The target is a bacterial methylated-DNA--[protein]-cysteine S-methyltransferase.

Target sequence: MANQISPEFISKETFFKTYPTLYYGTDGGWLAVVTPDEKVCALASRTFPDSHNLLKRYKKHTLIEKKISLPEKLACLLVGTPLQHQVWMALLEIPQGETWSYQQLANYVQRPKAVRAVANAVGANPISPLIPCHRVIRNNGRIGGYYWGSEAKLRLLQEEGVDISTLKTFL

Starting minibinder sequence: MTLTETVEKLYDKKEGDFTEKQLAKYLEKNGFSKKEAKKYAKLYDKVFELNLDKGGDPDELMEKFEKYVKKHD

Computed backbone of the complex, before any changes:
């Protein structure tokens, strides 16, 4: 099943003009939103609580349910700003079994004074968990927020071999 | 322009990278009184932190800000 991405970037304005209609469906453990030319613009694990909330991001589009088939390497159309693109690509560099702080991520993208903007970009991640935003935690070992809830974040980290016994689950 | 549209314009321009003080100054330049600008910039900062606790999705940030503005007006 899908485990890799091949990213392409598009601005929000151009995306809406180009794709007023999108499709969505499930394949195995995935819920995905795809363009008519079959680029994945959003992905969520069906194991996430309320995974159907993925569709809320596209309420201004015409959304049509259809049968989809997801290859192992996904052609992804990532909708966002230049900072969001930089942050999402940097997230891919965090090895499985490791975590970075939001400050470390901000330093990595050469925006050390923009931690709040970087945190927003992390939260805008459209491809969970293949773009691994769950690997970013707060300083001092606090887990931080996750769009799909702290339990899903902890489960993903534990499955990846992170020692979660030292993580603080309060925000 | 509405309050939310004004804030969203700054957000898009700066990619969310601005302080409370910078937002207040931007609001003043865009037709809000100094008192209103300080009030709404403080409210935005509060909503920003609350939204981070839910994962930090910027689309949800603007919806929450608009909702909180209506409650406080």
């Amino acid at each position: 099943m899908a485990n890799q991405i091949s990213p392409e970037f598009i601005s929000k304005e151009t995306f809406f003009k180009t794709y007023p209609t999108l499709y969505y469906g499930t394949d195995g453990g995935w819920l995905a939103v795809v363009t008519p030319d079959e680029k994945v613009c959003a992905l969520a694990s069906r194991t996430f609580p309320d995974s159907h909330n993925l569709l809320k991001r596209y309420k201004k589009h015409t959304l049509i349910e259809k049968k989809i088939s997801l290859p192992e390497k996904l052609a992804c159309l990532l909708v966002g700003t230049p900072l969001q693109h930089q942050v999402w690509m940097a997230l891919l560099e965090i090895p499985q079994g490791e975590t970075w702080s939001y400050q470390q991520l901000a330093n990595y993208v050469q925006r050390p004074k923009a931690v709040r903007a970087v945190a927003n970009a992390v939260g805008a991640n459209p491809i969970s968990p293949l773009i691994p935003c769950h690997r970013v935690i707060r300083n001092n070992g606090r887990i931080g927020g996750y769009y799909w809830g702290s339990e899903a974040k902890l489960r993903l980290l534990q499955e990846e071999g992170v020692d979660i016994s030292t993580l603080k689950t309060f925000l | 322009m509405t309050l939310t549209e004004t804030v969203e314009k700054l957000y898009d321009k700066k990619e969310g990278d601005f302080t409370e003080k910078q937002l207040a100054k931007y609001l003043e330049k865009n037709g809000f009184s100094k008192k209103e600008a300080k009030k709404y910039a403080k409210l935005y900062d509060k909503v920003f932190e609350l939204n981070l606790d839910k994962g930090g999705d910027p689309d949800e940030l603007m919806e929450k800000f608009e909702k909180y503005v209506k409650k406080h007006d």

The structures and binding outcomes described here are all computed predictions, with no experimental measurements behind them.

## Candidate 1: L52P

The loop mutation L52P scores far below the starting design, which serves as the first reference. Binder Leu52 rests against target Ala119, and with proline in its place the model finds no reliable binding arrangement. Proline shortens the side chain and restricts the backbone, which this version of the loop may be unable to accommodate.

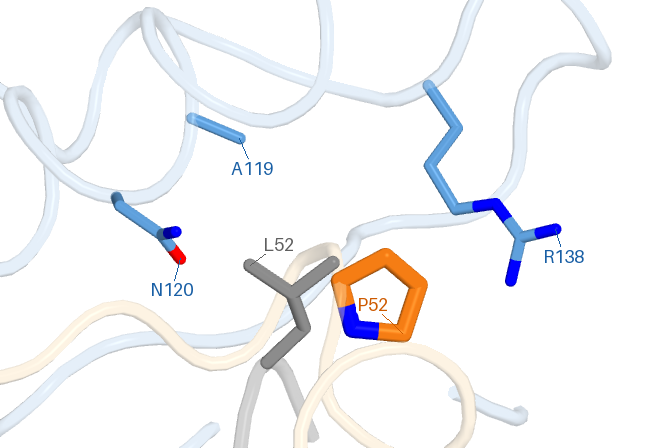
L52P near target Ala119, Asn120 and Arg138, with the old side chain gray, the new one orange and target residues blue. Each close-up shows one of several predicted models, with close polar atoms joined by dashes; only those that persist from model to model count as bonds in the text.

## Candidate 2: F48M

With F48M, in the binder's third helix, predicted affinity is essentially unchanged, and the reference stays. Binder Phe48 lies against target Arg116 and Asn120. The flexible methionine keeps only the Arg116 contact, but binder Leu52 now reaches both residues, perhaps making up the difference.

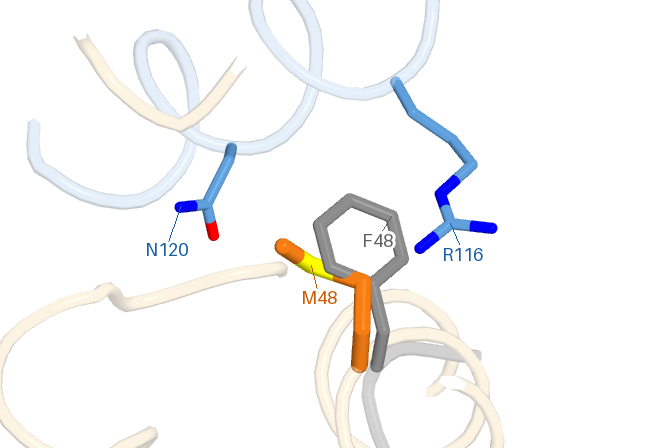
F48M beside target Arg116 and Asn120.

## Candidate 3: L61T

L61T, in the fourth helix, underperforms the reference in silico. Binder Leu61 only grazes target Asn120, yet the mutant cannot be placed on the target with confidence. The contacts do not explain this; a polar, β-branched threonine may unsettle the helix or the binder's own packing.

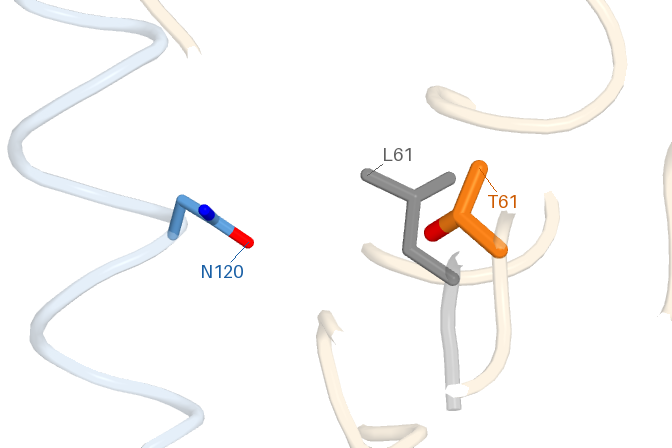
L61T near target Asn120.

## Candidate 4: F48M, E49D and G55I

This candidate combines F48M and E49D in the third helix with G55I in the following loop, and the model finds it more likely to bind. Binder Met48 lies against target Arg116 and Asn120, as phenylalanine does, and the shorter Asp49 preserves the salt bridge to Arg116. Where binder Gly55 hardly meets the target, Ile55 sets a hydrophobic side chain against target Tyr147.

Their neighbors adjust too. Binder Leu52 gains contact with target Arg116, and binder Asp53 now touches and hydrogen-bonds to target Tyr102. Binder Asp57 lets go of target Arg57 and Tyr147, and binder Pro58 leaves target Ala124. No single mutation can be credited, and all three pass into the new reference.

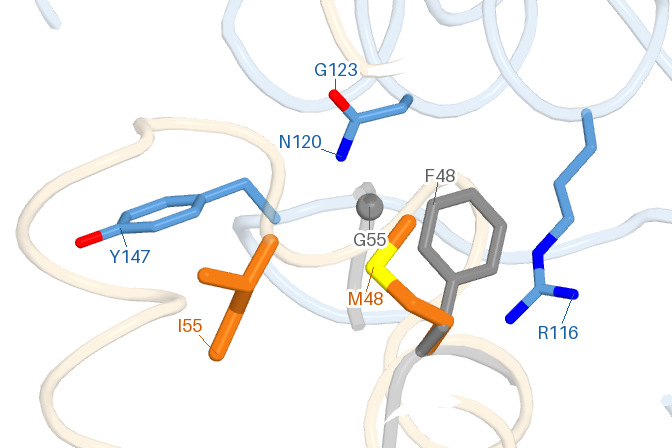
G55I and F48M with target Arg116, Asn120, Gly123 and Tyr147, the old binder superimposed on the new pose.

## Candidate 5: D53P

Predicted affinity is lower with the loop mutation D53P. In the reference, binder Asp53 hydrogen-bonds to target Tyr102 and the Gly145 backbone, and forms a salt bridge with target Arg138. Proline still fits against Tyr102, Ala119 and Gly145 but makes none of these polar bonds, and nearby packing shifts. Filling this site is apparently not enough.

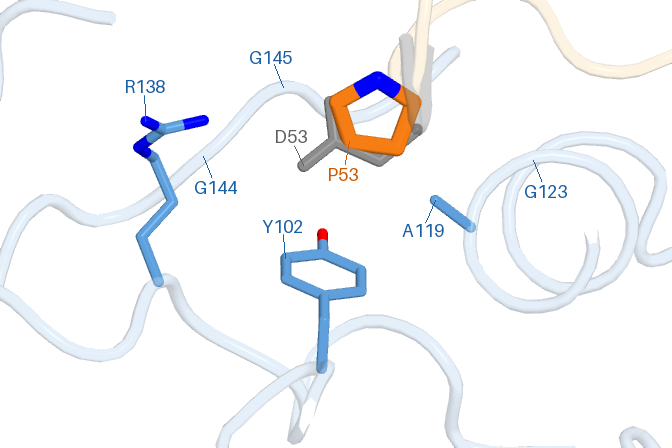
D53P among target Tyr102, Ala119, Arg138 and Gly145.

## Candidate 6: L52P

L52P, now made alongside F48M, E49D and G55I, outperforms the reference in silico and is carried forward. Binder Pro52 keeps leucine's contacts with target Arg116 and Ala119, and adds both packing and a backbone hydrogen bond to target Asn120. Lost are the salt bridge from binder Asp53 to target Arg138, the packing of binder Ile55 against target Tyr147, and a backbone hydrogen bond between binder Gly56 and target Gly123.

The same mutation thus has opposite effects in two backgrounds. The three intervening mutations plausibly reshape the loop so that proline's rigidity becomes useful.

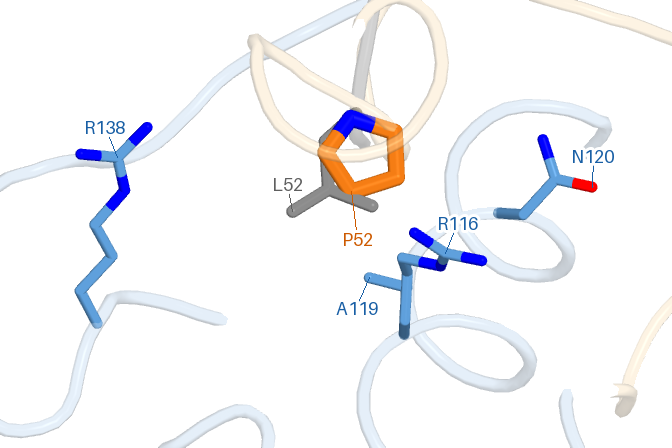
L52P with target Arg116, Ala119, Asn120 and Arg138.

## Candidate 7: D17Y

D17Y, in the loop after the first helix, scores below the reference. Binder Asp17 pairs with target Arg111 and touches Ala114 and Ala117. Tyrosine lies against target Lys113 and Ala114 instead, and this packing seems a poor exchange for the salt bridge.

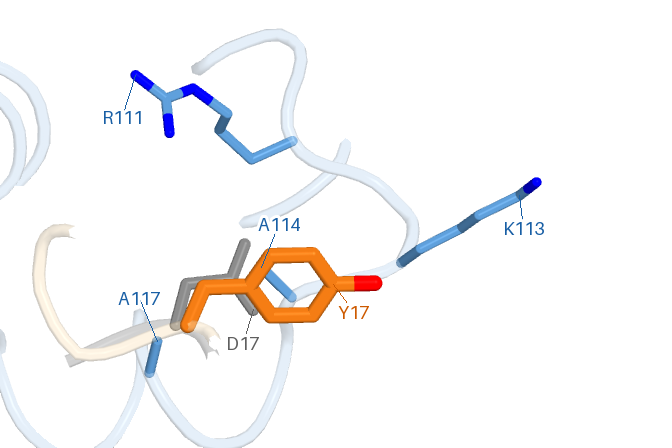
D17Y near target Arg111, Lys113, Ala114 and Ala117.

## Candidate 8: G56L

The loop mutation G56L leaves the candidate far less likely to bind, by the model. Binder Gly56 skims target Arg57, Asn120, Gly123, Ala124 and Tyr147, whereas the leucine variant has no dependable placement. There may be no room for a side chain here, or the loop may need backbone angles that favor glycine.

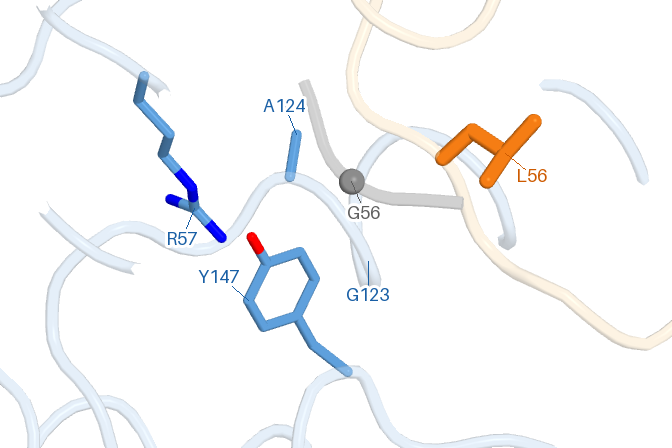
G56L among target Arg57, Gly123, Ala124 and Tyr147.

## Candidate 9: I55Q

With I55Q, in the same loop, predicted affinity is much lower. Binder Ile55 makes only marginal contact with target Asn120 and Tyr147 in this reference, so direct contacts do not account for the mutant's uncertain docking. A branched hydrophobic residue may support the loop in a way that polar glutamine cannot.

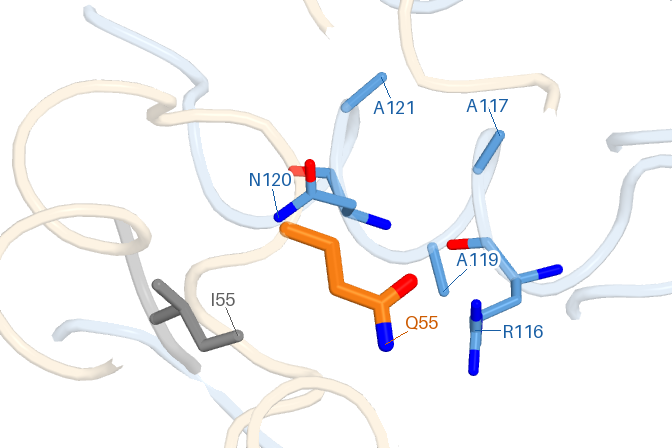
I55Q laid onto the reference pose, near target Arg116, Ala119 and Asn120.

## Candidate 10: D53M, G56T and D57Y

Together, the loop mutations D53M, G56T and D57Y score far below the reference. They remove the carboxylate that bonds to target Tyr102 and Gly145, add bulk at the glycine, and replace an aspartate lying against target Arg57. No credible complex emerges, and their separate effects cannot be resolved.

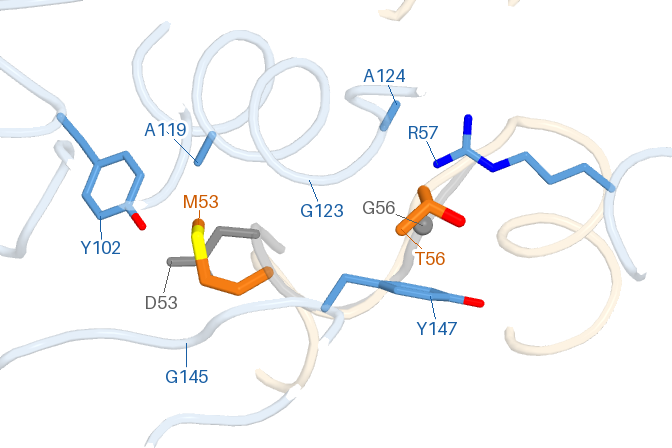
D53M and G56T with target Arg57, Tyr102, Gly145 and Tyr147.

## Candidate 11: P52V

P52V underperforms in silico by a wide margin. At this loop position valine touches target Arg116, Ala119 and Asn120 just as proline does, but the backbone hydrogen bond to Asn120 disappears, and binder Met48 also leaves that residue. Binder Glu8 and Glu15 lose their salt bridges to target Lys12 and Arg111, although binder Asp53 regains target Arg138. Proline's value here therefore seems to lie more in backbone geometry than in hydrophobic surface.

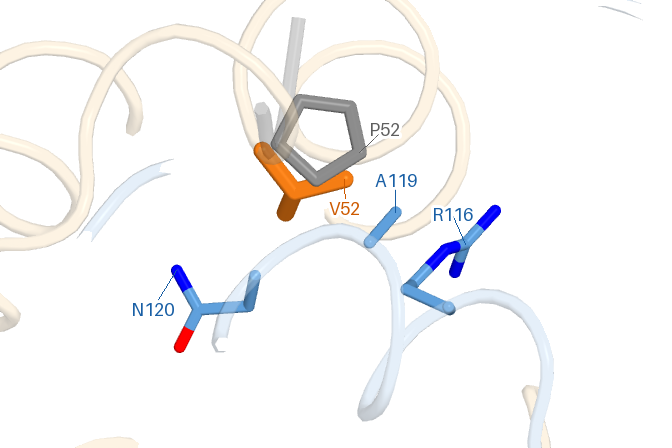
P52V against target Arg116, Ala119 and Asn120.

## Candidate 12: E15A, D59T and E60D

Combining the loop mutation E15A with D59T and E60D in the fourth helix gives far lower predicted affinity. In the reference, binder Glu15 lies along target Thr81, Pro82 and Leu83, hydrogen-bonds to the Leu83 backbone and pairs with Arg111. Binder Asp59 pairs with target Lys12, while binder Glu60 engages target Arg57 and Tyr147. The mutant has no well-defined binding mode, plausibly because two charges are removed and another loses reach, though any one change could dominate.

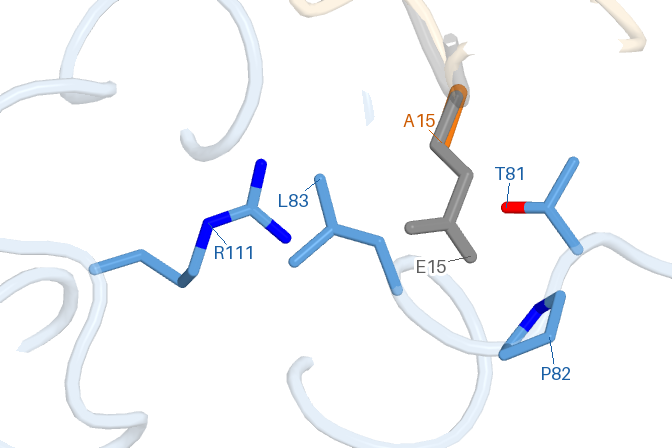
E15A laid onto the reference pose, beside target Thr81, Pro82, Leu83 and Arg111.

## Candidate 13: K54Y

The model rates the loop mutant K54Y much less likely to bind. Binder Lys54 rests against target Tyr146, and the tyrosine variant cannot be positioned reliably. A rigid ring may not fit where a flexible chain does, though this contact alone hardly explains so large a drop.

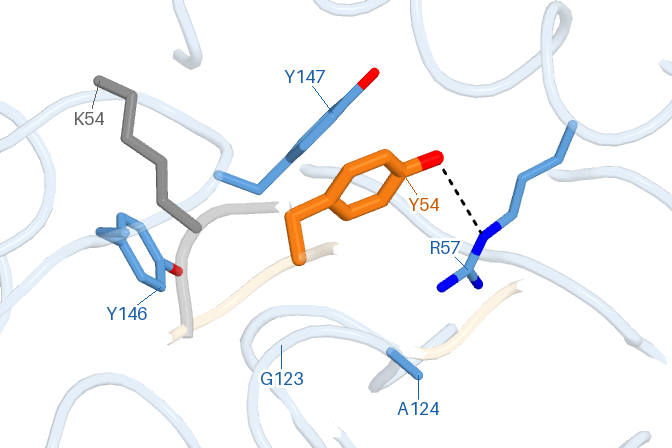
K54Y near target Arg57, Tyr146 and Tyr147.

## Candidate 14: M48A

M48A, in the third helix, scores far below the reference. Binder Met48 spans target Arg116 and Asn120, and trimming it to a methyl group leaves the complex uncertain. Since phenylalanine and methionine perform alike in the starting background, the position appears to need bulk more than aromaticity.

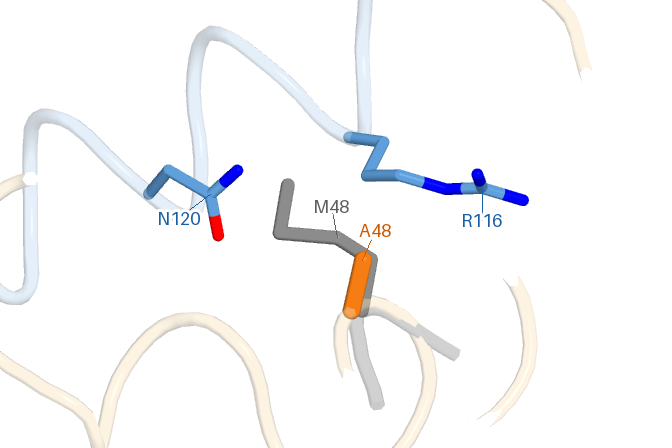
M48A beside target Arg116 and Asn120.

## Candidate 15: D53F

With D53F in the loop, predicted affinity falls sharply. Phenylalanine's side chain cannot reproduce the hydrogen bonds from binder Asp53 to target Tyr102 and Gly145, and the model settles on no convincing arrangement. As with proline here, the result suggests a need for a compact hydrogen-bond acceptor.

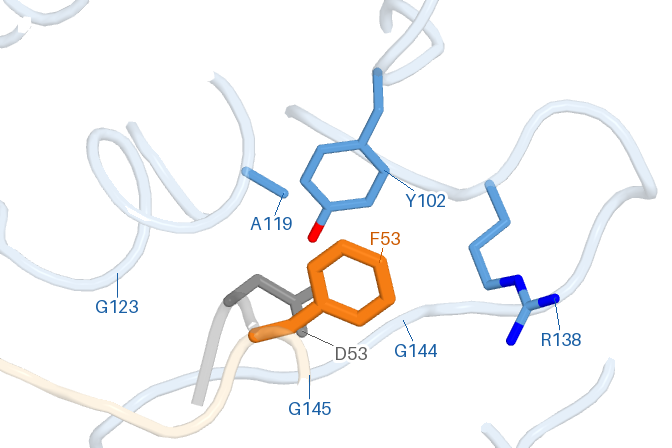
D53F among target Tyr102, Ala119, Arg138 and Gly145.

## Candidate 16: E15G, M48A and D53F

The candidate carrying E15G, M48A and D53F greatly underperforms in silico. Binder Gly15 loses glutamate's bonds to target Leu83 and Arg111, and binder Ala48 touches only target Arg116. Binder Phe53 fits against target Tyr102, Ala119 and Arg138 and bonds to Gly145 through its backbone, but lacks the Tyr102 hydrogen bond. Binder Pro52 also parts from target Asn120. New contacts elsewhere, such as binder Lys54 against target Leu171, evidently do not compensate.

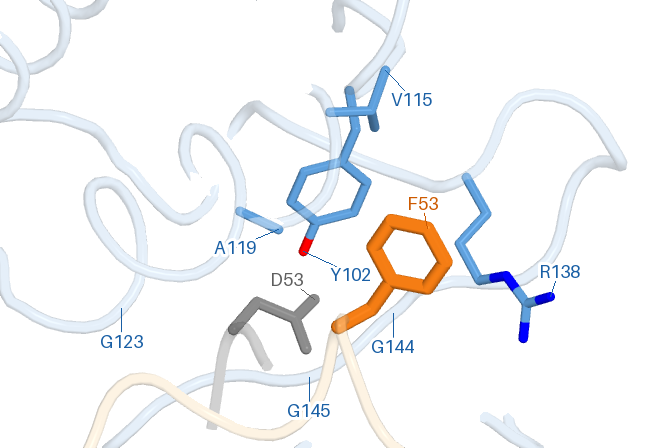
D53F with target Tyr102, Val115, Ala119, Arg138 and Gly145.

## Candidate 17: P52V, D53F and G56Y

With P52V, D53F and G56Y in one loop, the candidate is far less likely to bind, by the model. No trustworthy complex is obtained. The first two mutations replace residues that hydrogen-bond to target Asn120, Tyr102 and Gly145, and each is costly alone. Tyrosine at the glycine position may add crowding or strain.

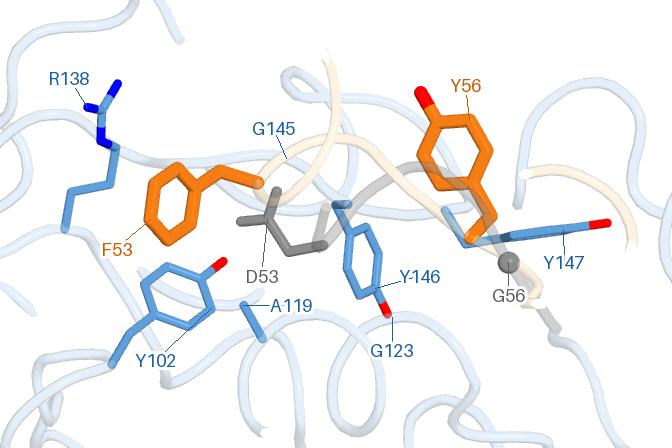
D53F and G56Y near target Tyr102, Gly123, Gly145 and Tyr147.

## Candidate 18: P58T

P58T, at the start of the fourth helix, scores far above the reference and is kept. Binder Pro58 only brushes target Gln84, and threonine makes similarly faint contact with Gln84 and target Lys12, so the contacts do not explain the gain. Restoring a backbone NH and some flexibility may help the helix and the preceding loop sit together.

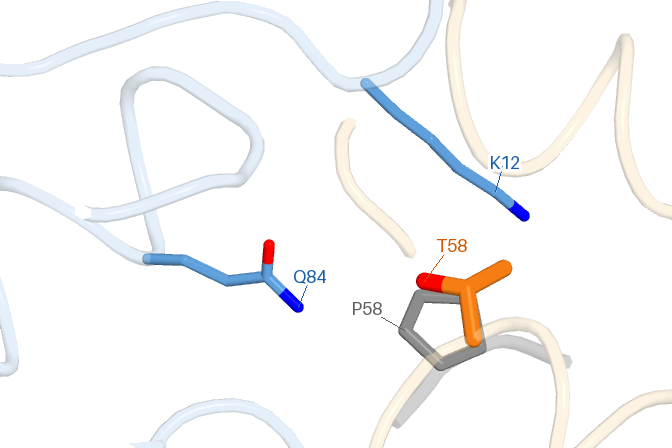
P58T near target Lys12 and Gln84.

## What the predictions favor

Candidate 18 is the best design overall. It carries F48M, E49D, L52P, G55I and P58T, and its predicted affinity is far higher than that of the starting design, with a confidently modelled interface.

Final sequence: MTLTETVEKLYDKKEGDFTEKQLAKYLEKNGFSKKEAKKYAKLYDKVMDLNPDKIGDTDELMEKFEKYVKKHD

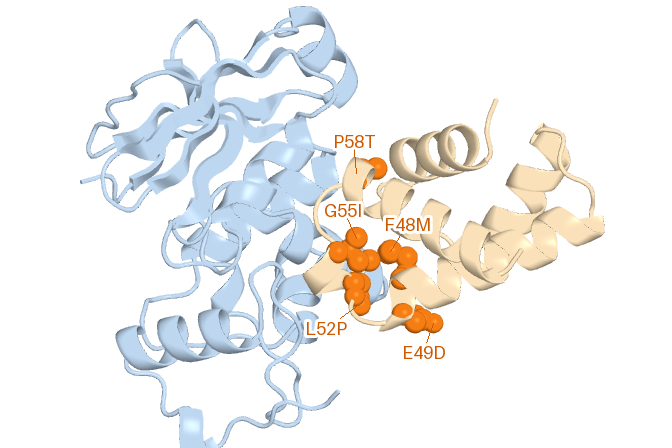
The final complex, with the target pale blue, the binder pale orange and side chains that differ from the start as orange spheres.

The predictions favor acidic binder residues facing the target's basic ones. Binder Glu8 and Asp59 pair with target Lys12, Glu15 and Asp17 with target Arg111, Asp45 and Asp49 with target Arg116, Glu60 with target Arg57, and Glu63 with target Lys59. Most of these pairs are not tested individually.

At the center, the model prefers a sizeable nonpolar side chain at binder position 48, covering target Arg116 and Asn120. Binder Tyr11 and the Pro52 backbone hydrogen-bond to that asparagine, although proline is favored only in the background containing Met48, Asp49 and Ile55. Binder position 53 does best as aspartate, bonded to target Tyr102 and Gly145. Binder Lys54, Ile55, Gly56, Thr58 and Leu61 are preferred over the alternatives compared with them, even though all but Lys54 scarcely touch the target.

The changes to avoid, by these predictions, are trimming position 48, placing nonpolar residues at 53, adding bulk at 54 or 56, making 55 or 61 polar, and trading a salt bridge for aromatic packing at 17.